# Antibody Fv variants against a DNA-binding transcriptional repressor

Sequence of the target, a DNA-binding transcriptional repressor: MATGTVKWFNSTKGFGFIQPDNGGQDVFVHISAVERAGLSTLNEGQKVNYEIEQDRRTGKSSAGSLSKAG

Starting Fv, numbered sequentially along each chain: VH: QVQLVQSGAEVKKPGSSVKVSCKASGGTSGYLAINWVRQAPGQGLEWMGGILTLIDSTNYAQKFQGRVTITADKSTSTAYMELSSLRSEDTAVYYCAREPLGGSSDKDAIDVWGQGTTVTVSS VL: QSVLTQPPSASGTPGQRVTISCSGSSSIMGRSGINWYQQLPGTAPKLLIYDDNKRPSGVPDRFSGSKSGTSASLAISGLQSEDEADYYCAAWDSRLLADVFGGGIKLTVL

Backbone model:
Amino acid sequence: MATGTVKWFNSTKGFGFIQPDNGGQDVFVHISAVERAGLSTLNEGQKVNYEIEQDRRTGKSSAGSLSKAG
Amino acid sequence: QVQLVQSGAEVKKPGSSVKVSCKASGGTSGYLAINWVRQAPGQGLEWMGGILTLIDSTNYAQKFQGRVTITADKSTSTAYMELSSLRSEDTAVYYCAREPLGGSSDKDAIDVWGQGTTVTVSS
Amino acid sequence: QSVLTQPPSASGTPGQRVTISCSGSSSIMGRSGINWYQQLPGTAPKLLIYDDNKRPSGVPDRFSGSKSGTSASLAISGLQSEDEADYYCAAWDSRLLADVFGGGIKLTVL
């Protein structure tokens, strides 16, 4: 379980990035993970909890198991 | 006045590889995708793949998976597309194209195209 | 298979209004703005319309776009000989994280 801040999210493009609290590379998040968390979008500056998952379509790591942090 | 300038034309033999460069000049801040699109003679535009340059994340069209490698060098603002195991049907013009990915104020479209690089594969 | 479908050709005469079509599935047409690219002979494509109906700076207002249901249209009023080009519709597919292009339509100005 990691925490981070939404750097930006584009719901039309269907993805965005989370800046990890502990530093390191920004973490890709797909809109499907946002929808599975019961959210319609993410907002710049929003604090989130997440886990790193493997995207079956791209083979790339992404944020999943999202929840608001707070 | 963003520009994408591509490397020059190539003539290649079947079975070889080609690497095309695409240098961006002008404003390049924020999240961007650099797309590679080819066009065989008399044919339409075919998306090959792209790179999200900030995190070096790539996606490739299924048709090219295993033969195409897209990379970016942030220090020189240059993206590269390498296509291996060339065949005669790979003869085409190869374009790089910039797509801004940020914010509600940005165009959510490919907004700048390189001039194209002609690759001819002949025996 | 192409997600976006365009007829292969269209024609018009100078001064006419012509409409160029693009169709796709409800999943892409309902989620994504449709972009239009003009490709003059021997040149790279150029962005003409984005997000269904928005015109970049420098594109004449005789070019307009619209979308209704699973169909998008590019309209060109006051047709000119320099409008003879190939026209592509395109959209971002958020599931594939990829741009998709229609097959293109050759516009001939008679």
């Amino acid at each position: 379980m990691a925490t981070g801040t939404v750097k930006w999210f584009n719901s039309t493009k269907g993805f965005g990035f989370i800046q990890p609290d502990n530093g390191g590379q920004d973490v890709f998040v797909h809109i499907s993970a946002v929808e599975r968390a019961g959210l319609s979008t993410l907002n710049e500056g929003q604090k989130v909890n997440y886990e790193i998952e493997q995207d079956r379509r791209t083979g790339k790591s992404s944020a999943g198991s999202l929840s608001k942090a707070g | 006045q963003v520009q994408l300038v591509q490397s020059g034309a190539e003539v290649k033999k079947p079975g070889s590889s080609v690497k095309v460069s695409c240098k961006a000049s002008g404003g390049t801040s924020g999240y961007l995708a650099i797309n590679w699109v080819r066009q065989a003679p008399g044919q339409g535009l075919e998306w090959m793949g792209g790179i999200l340059t900030l995190i070096d994340s790539t996606n490739y069209a299924q048709k090219f998976q295993g033969r195409v490698t897209i990379t970016a060098d942030k220090s020189t603002s240059t993206a590269y597309m390498e296509l291996s195991s060339l065949r005669s049907e790979d003869t085409a013009v190869y374009y790089c194209a910039r797509e801004p990915l940020g914010g509600s104020s940005d165009k959510d479209a490919i907004d700048v195209w390189g001039q194209g690089t002609t690759v001819t594969v002949s025996s | 298979q192409s997600v976006l479908t365009q007829p292969p050709s269209a024609s018009g005469t100078p001064g006419q209004r012509v409409t160029i079509s693009c169709s796709g599935s409800s999943s892409i047409m309902g989620r994504s703005g449709i972009n239009w690219y003009q490709q003059l002979p021997g040149t790279a494509p150029k962005l003409l319309i984005y997000d269904d109906n928005k015109r970049p700076s420098g594109v004449p207002d005789r070019f307009s776009g619209s979308k209704s249901g699973t169909s998008a249209s590019l309209a060109i009023s006051g047709l000119q000989s320099e409008d003879e080009a190939d026209y592509y519709c395109a959209a971002w597919d958020s599931r594939l994280l990829a741009d998709v292009f229609g097959g293109g339509i050759k516009l001939t100005v008679l």

All structures and outcomes here are computed predictions, and none has been confirmed by experiment.

## Light-chain Gly33Pro

Is Gly33Pro predicted to strengthen or weaken binding? It is predicted to strengthen it, and this variant becomes the template, the design on which further mutations are made. Glycine has no stable contact, whereas proline rests against target Thr12. Its ring plausibly adds nonpolar surface and stiffens the loop. Nearby, light-chain Arg95 gains a salt bridge to target Glu35.

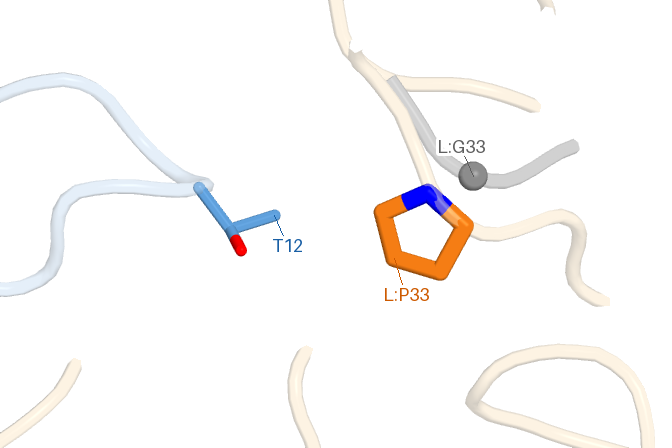
Light-chain Gly33Pro, with the old residue in gray, the new one in orange and target Thr12 in blue. Each close-up shows one of several predicted models, with close polar atoms joined by dashes; a bond that most other predictions lack is treated as absent in the text.

## Heavy-chain Thr58Asp/Glu99Lys

Might Thr58Asp/Glu99Lys be expected to bind more poorly? Yes, poorer binding is expected, so the template stands. Position 58 trades a backbone hydrogen bond to target Lys60 for a salt bridge, but position 99 loses its salt bridge to target Lys13. Charge reversal near that lysine is the likely cost, although neither mutation is tested alone.

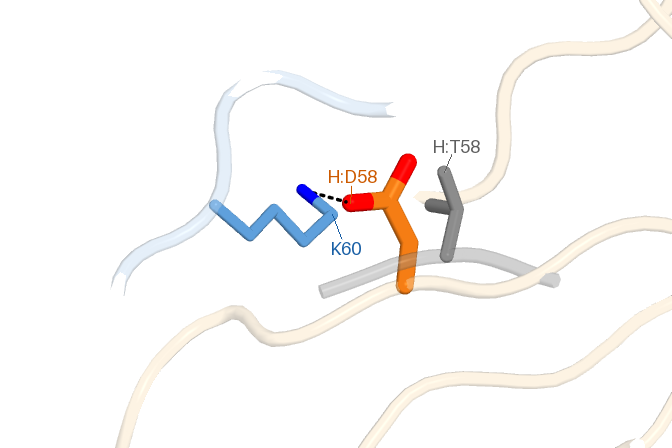
Heavy-chain Thr58Asp with target Lys60.

## Light-chain Trp92Tyr

What is the net effect of Trp92Tyr on predicted binding? Essentially none, and tryptophan stays. Tyrosine still lies against target Lys13 but lacks tryptophan's hydrogen bond to that residue's backbone, which suggests the bond is dispensable.

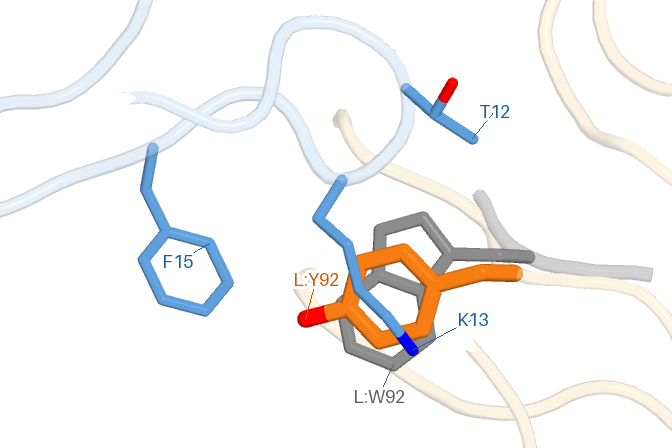
Light-chain Trp92Tyr with target Thr12, Lys13 and Phe15.

## Heavy-chain Leu101Asp/Asp108Gln

Should Leu101Asp/Asp108Gln tighten or loosen binding? It is predicted to loosen it and is set aside. Position 101 loses its contact with target Phe15. Position 108 gives up a hydrogen bond to target Asn10 and lies against Thr12 and Lys13. Either mutation could contribute, but a carboxylate is a poor substitute for leucine beside an aromatic ring.

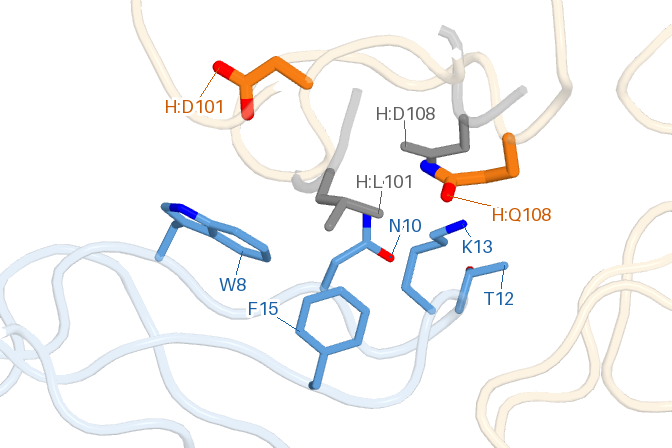
Heavy-chain Leu101Asp/Asp108Gln with target Asn10, Thr12, Lys13 and Phe15.

## Light-chain Trp92Arg/Arg95Lys

Could Trp92Arg/Arg95Lys bind less well than the template? Yes, modelled binding falls, and the pair is dropped. Arginine keeps tryptophan's contacts with target Lys13, and lysine keeps the salt bridge to target Glu35, so these contacts do not explain the loss. Repulsion between the new arginine and target Lys13 is one possibility.

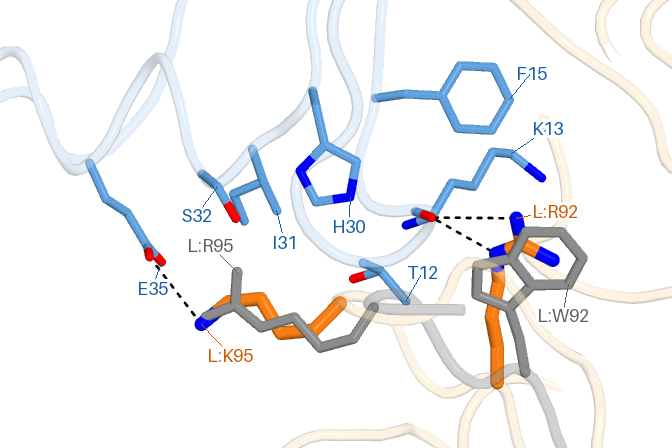
Light-chain Trp92Arg/Arg95Lys with target Lys13, His30, Ile31 and Glu35.

## Light-chain Trp92Phe/Arg95Lys

What does Trp92Phe/Arg95Lys do to binding overall? No net effect is predicted, and the template stays. Phenylalanine sits against target Lys13 and Phe15, while the hydrogen bond to Lys13 and the salt bridge to target Glu35 disappear. Only position 92 differs from the previous round, which points to arginine as the liability there.

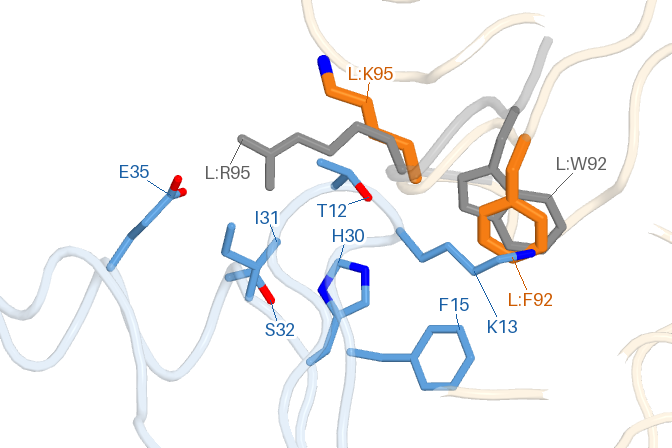
Light-chain Trp92Phe/Arg95Lys with target Lys13, Phe15, His30 and Glu35.

## Heavy-chain Ser57Phe/light-chain Ser94Gly

Is Ser57Phe/Ser94Gly predicted to help or hurt binding? Neither; predicted binding stays about the same, and the pair is not kept. Heavy-chain Ser57 only grazes target Lys60, whereas phenylalanine presses against both Lys60 and Phe28. Light-chain position 94 retains its backbone hydrogen bond to target His30. The added contact brings no evident benefit.

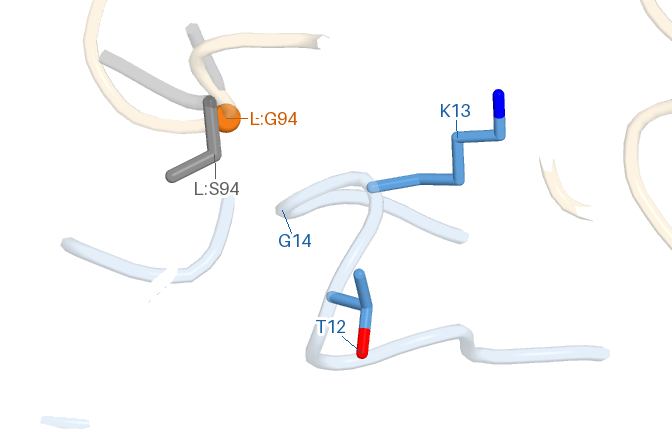
Light-chain Ser94Gly with target Thr12, Lys13 and Gly14.

## Heavy-chain Asp108His/light-chain Trp92Gln

Might Asp108His/Trp92Gln bind more poorly? No; similar binding is expected, and the template is unchanged. Histidine preserves the hydrogen bond to target Asn10 and contacts Thr12 and Lys13. Glutamine loses tryptophan's hydrogen bond and merely brushes target Lys13 and Phe15. Both mutations may be tolerated, or their effects may cancel.

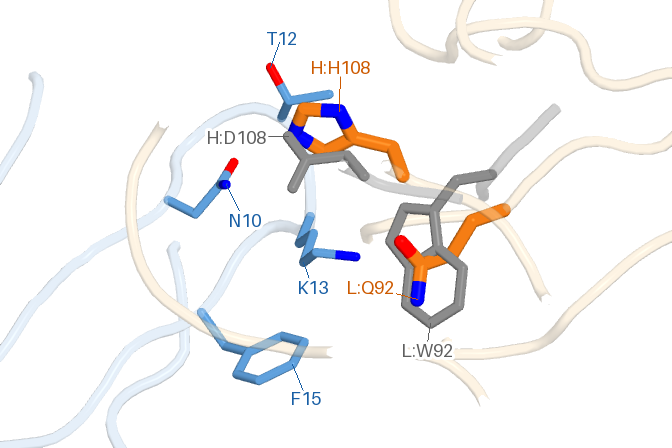
Heavy-chain Asp108His/light-chain Trp92Gln with target Asn10, Thr12, Lys13 and Phe15.

## Heavy-chain Asp108Asn

What is the net result of Asp108Asn? Computed binding is about the same, so aspartate stays. Asparagine keeps the hydrogen bond to target Asn10 and leans on Thr12 instead of Lys13. A negative charge appears unnecessary here.

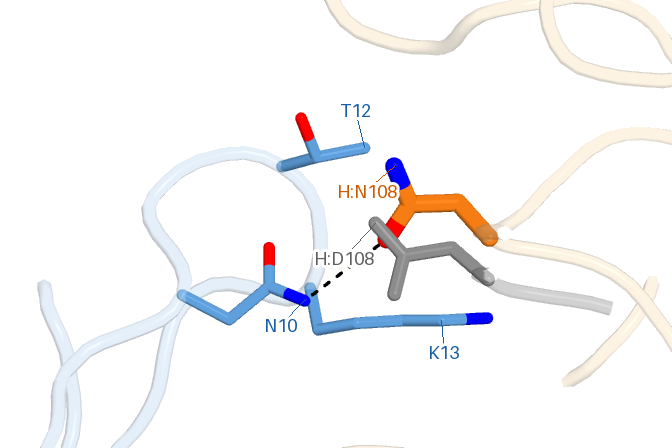
Heavy-chain Asp108Asn with target Asn10, Thr12 and Lys13.

## Light-chain Trp92Gly

Does Trp92Gly strengthen or weaken predicted binding? It weakens it and is discarded. Both the packing and the hydrogen bond with target Lys13 vanish. Since the tyrosine, phenylalanine and glutamine variants hold level while the arginine variant falls, this position seems to favor a sizeable, uncharged side chain.

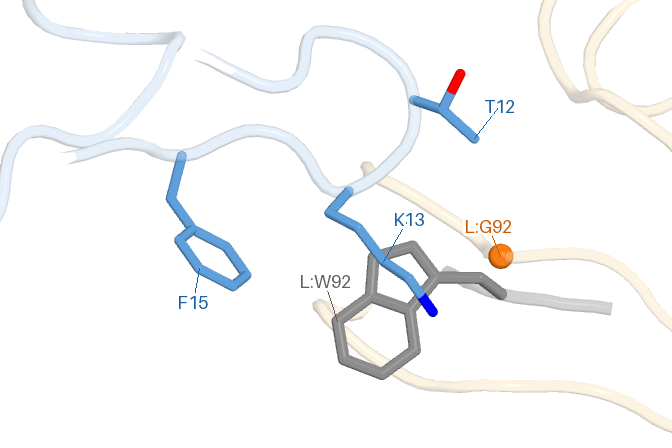
Light-chain Trp92Gly with target Thr12, Lys13 and Phe15.

## Heavy-chain Leu54Phe/Asp108Lys

Would Leu54Phe/Asp108Lys be expected to bind less well? No; it is predicted to bind far better and becomes the template. Position 54 exchanges a backbone hydrogen bond to target Gln25 for contact with Phe17. Lysine only skims target Asn10, losing aspartate's hydrogen bond there and its contact with Lys13.

The Fv also repositions: heavy-chain Leu101 gains a backbone hydrogen bond to target Asn10, and light-chain Asp99 a salt bridge to target Lys13. Aromatic packing is a plausible source of the gain, but neither mutation can be credited alone.

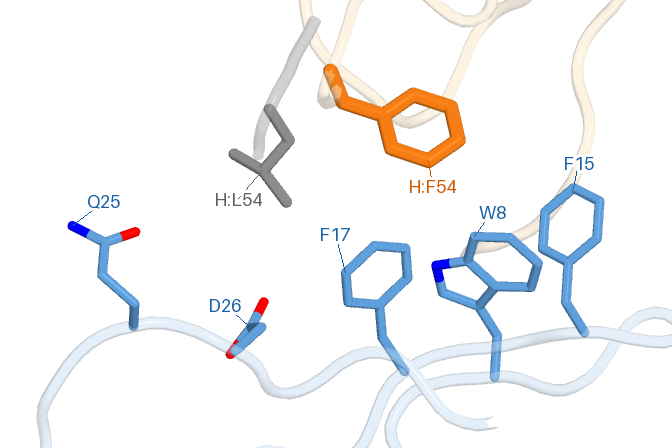
Heavy-chain Leu54Phe with target Trp8, Phe15, Phe17 and Gln25.

## Heavy-chain Gly103Tyr

What is the net effect of putting Gly103Tyr into this template? A large predicted loss in binding, so glycine stays. Glycine hardly reaches target Trp8, whereas tyrosine contacts Trp8, Phe9 and Glu44 and hydrogen-bonds to the Phe9 backbone. However, the Fv moves, and light-chain Asp99 loses its salt bridge. The added bulk may force a less favorable overall fit.

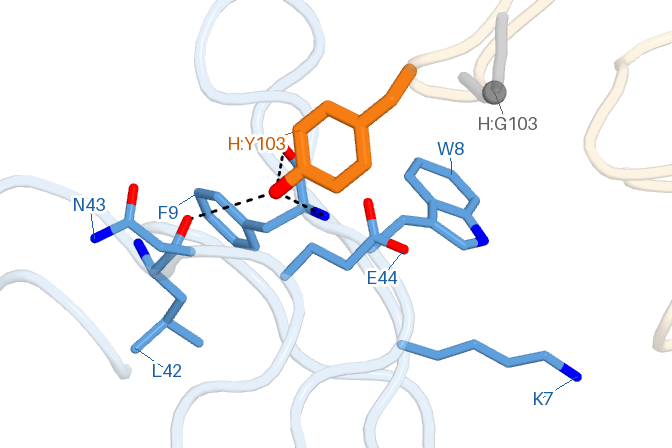
Heavy-chain Gly103Tyr with target Trp8, Phe9 and Glu44, the old binder overlaid on the new pose.

## Heavy-chain Ile55Leu/light-chain Asp99Thr

Is Ile55Leu/Asp99Thr predicted to raise or lower affinity? It is predicted to raise it, and both mutations join the template. Leucine meets target Phe28 as isoleucine does, while threonine replaces the salt bridge to target Lys13 with a faint contact. These contacts do not explain the gain or show which mutation supplies it.

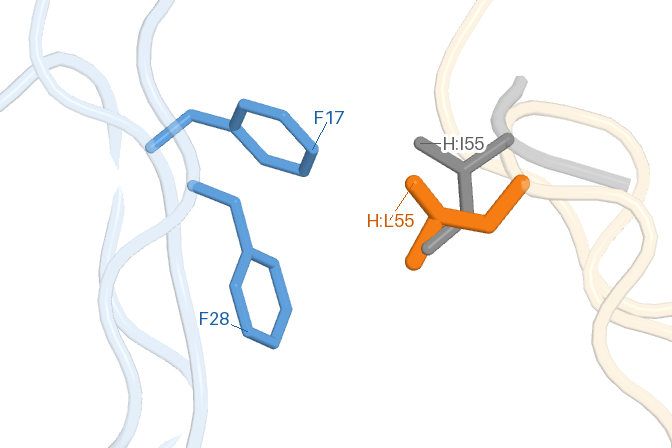
Heavy-chain Ile55Leu with target Phe17 and Phe28.

## Heavy-chain Tyr31Lys/Leu55Phe

Might Tyr31Lys/Leu55Phe bind more poorly? Yes, far poorer binding is expected, and the template stands. Tyrosine spans target Lys7, Trp8 and Phe17 and hydrogen-bonds to Asp26. Of these, lysine retains only Trp8, adding a salt bridge to target Glu44. As the Fv shifts, position 55 leaves target Phe28 for the surface tyrosine covered, apparently a poor exchange.

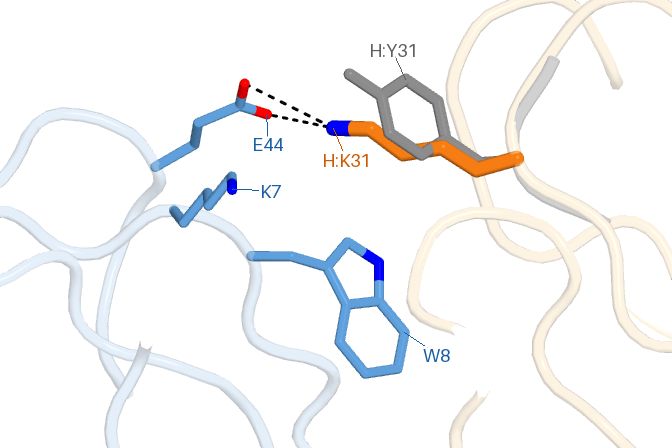
Heavy-chain Tyr31Lys with target Lys7, Trp8 and Glu44, the old binder overlaid on the new pose.

## Heavy-chain Gly102Leu

How does Gly102Leu change binding on balance? A large loss is predicted, and glycine is retained. Leucine turns a glancing contact with target Trp8 into a firm one, but the Fv is displaced. Heavy-chain Tyr31 loses target Phe17 and Asp26, and heavy-chain Phe54 loses target Phe15. This loop probably needs glycine's small size or flexibility.

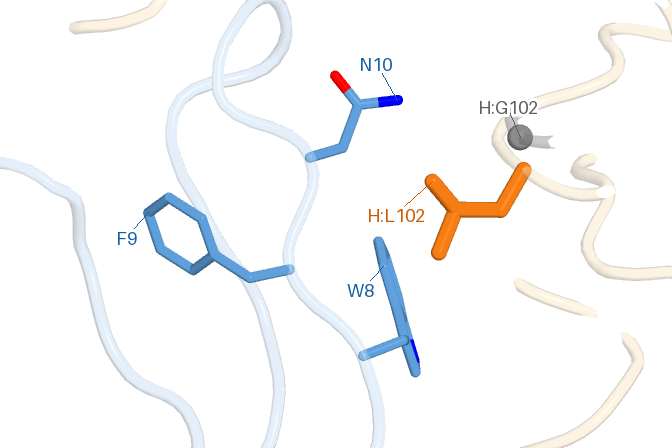
Heavy-chain Gly102Leu with target Trp8, Phe9 and Asn10, the old binder overlaid on the new pose.

## Heavy-chain Leu52Val/light-chain Arg31Leu

Should Leu52Val/Arg31Leu strengthen or weaken binding? Neither; predicted binding is similar, and the pair is not adopted. The shorter valine keeps only a trace of leucine's contact with target Phe15, while light-chain position 31 stays at the fringe of target Thr12. A new contact between heavy-chain Phe54 and target Trp8 may compensate.

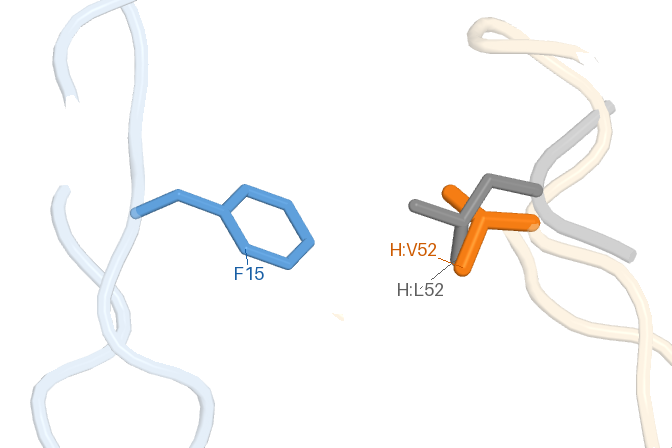
Heavy-chain Leu52Val with target Phe15.

## Light-chain Met29Phe/Ser94Val

Could Met29Phe/Ser94Val be expected to bind less well? Yes, much weaker binding is predicted, so the template stays. Neither residue at position 29 has a lasting target contact. Valine, unlike serine in this template, meets target Gly14 and makes a backbone hydrogen bond to His30. Yet the Fv moves, pulling heavy-chain Tyr31 off target Phe17 and Asp26. Either larger side chain might disturb the light-chain loops.

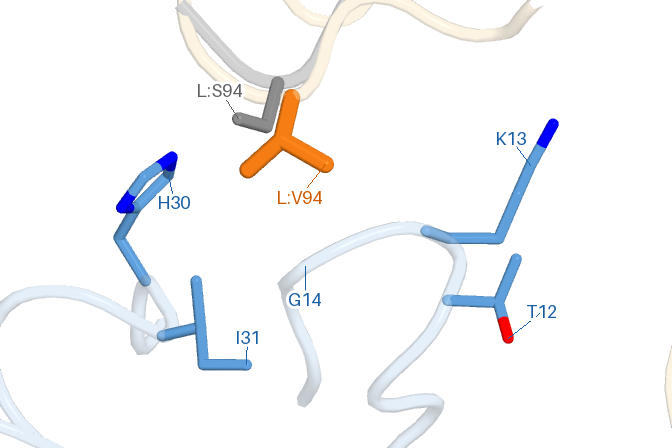
Light-chain Ser94Val with target Gly14 and His30, the old binder overlaid on the new pose.

## Heavy-chain Tyr31Phe/Leu55Phe

What is the net effect of Tyr31Phe/Leu55Phe? A large loss in modelled binding, and neither mutation is kept. Without its hydroxyl, position 31 holds target Trp8 and Phe17 but loses Lys7 and the hydrogen bond to Asp26. Position 55 keeps target Phe28 and adds packing and a backbone hydrogen bond with Lys60. The missing hydroxyl may matter, but both Tyr31 replacements come with Leu55Phe, which could equally be responsible.

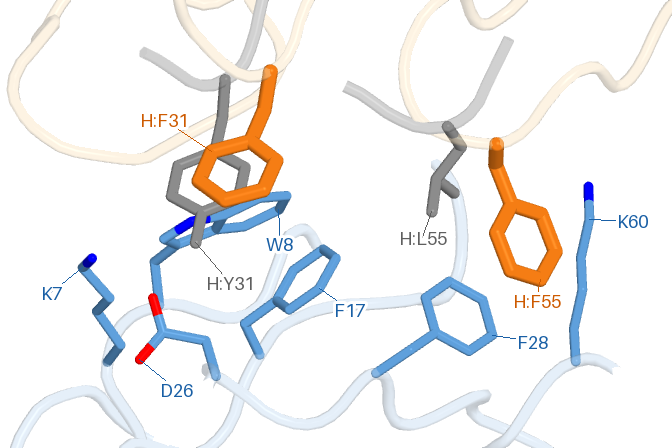
Heavy-chain Tyr31Phe/Leu55Phe with target Lys7, Trp8, Phe17, Asp26, Phe28 and Lys60.

## Heavy-chain Leu54Phe/Ile55Leu/Asp108Lys with light-chain Gly33Pro/Asp99Thr

This combination ranks highest overall, with a confidently modelled interface and far better predicted binding than the start.

Its sequence: VH: QVQLVQSGAEVKKPGSSVKVSCKASGGTSGYLAINWVRQAPGQGLEWMGGILTFLDSTNYAQKFQGRVTITADKSTSTAYMELSSLRSEDTAVYYCAREPLGGSSDKKAIDVWGQGTTVTVSS VL: QSVLTQPPSASGTPGQRVTISCSGSSSIMGRSPINWYQQLPGTAPKLLIYDDNKRPSGVPDRFSGSKSGTSASLAISGLQSEDEADYYCAAWDSRLLATVFGGGIKLTVL

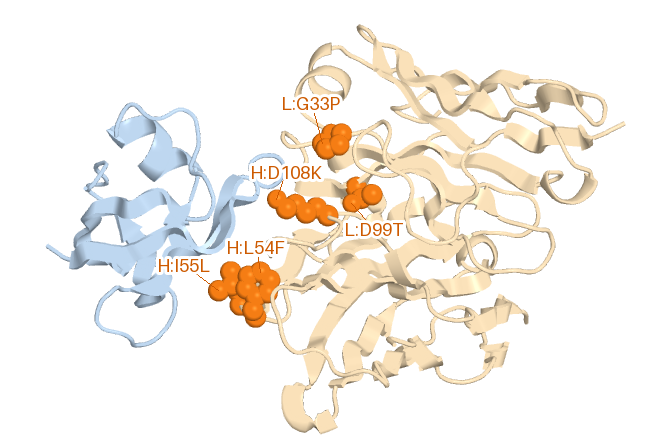
The whole final complex, with the target pale blue, the binder pale orange and side chains that differ from the start as orange spheres.

The predictions favor aromatic and aliphatic side chains over the target's strand residues Trp8, Phe15, Phe17 and Phe28. Heavy-chain Tyr31, Leu52, Phe54, Leu55 and Leu101 cover this surface, with Tyr31 also hydrogen-bonding to target Asp26.

At the target's Thr12 and Lys13 loop, they favor light-chain Pro33, a sizeable neutral residue such as tryptophan at light-chain 92, and an acidic partner for Lys13 at heavy-chain 99. Heavy-chain 108 and light-chain 99 need not be acidic.

They disfavor glycine or arginine at light-chain 92 and bulk in place of heavy-chain Gly102 or Gly103. With less certainty, because the mutations come in pairs, they also disfavor lysine at heavy-chain 99, aspartate at heavy-chain 101, replacing heavy-chain Tyr31 alongside Leu55Phe, and light-chain Met29Phe/Ser94Val. Preserving the fit across the aromatic surface appears to matter more than adding a local contact.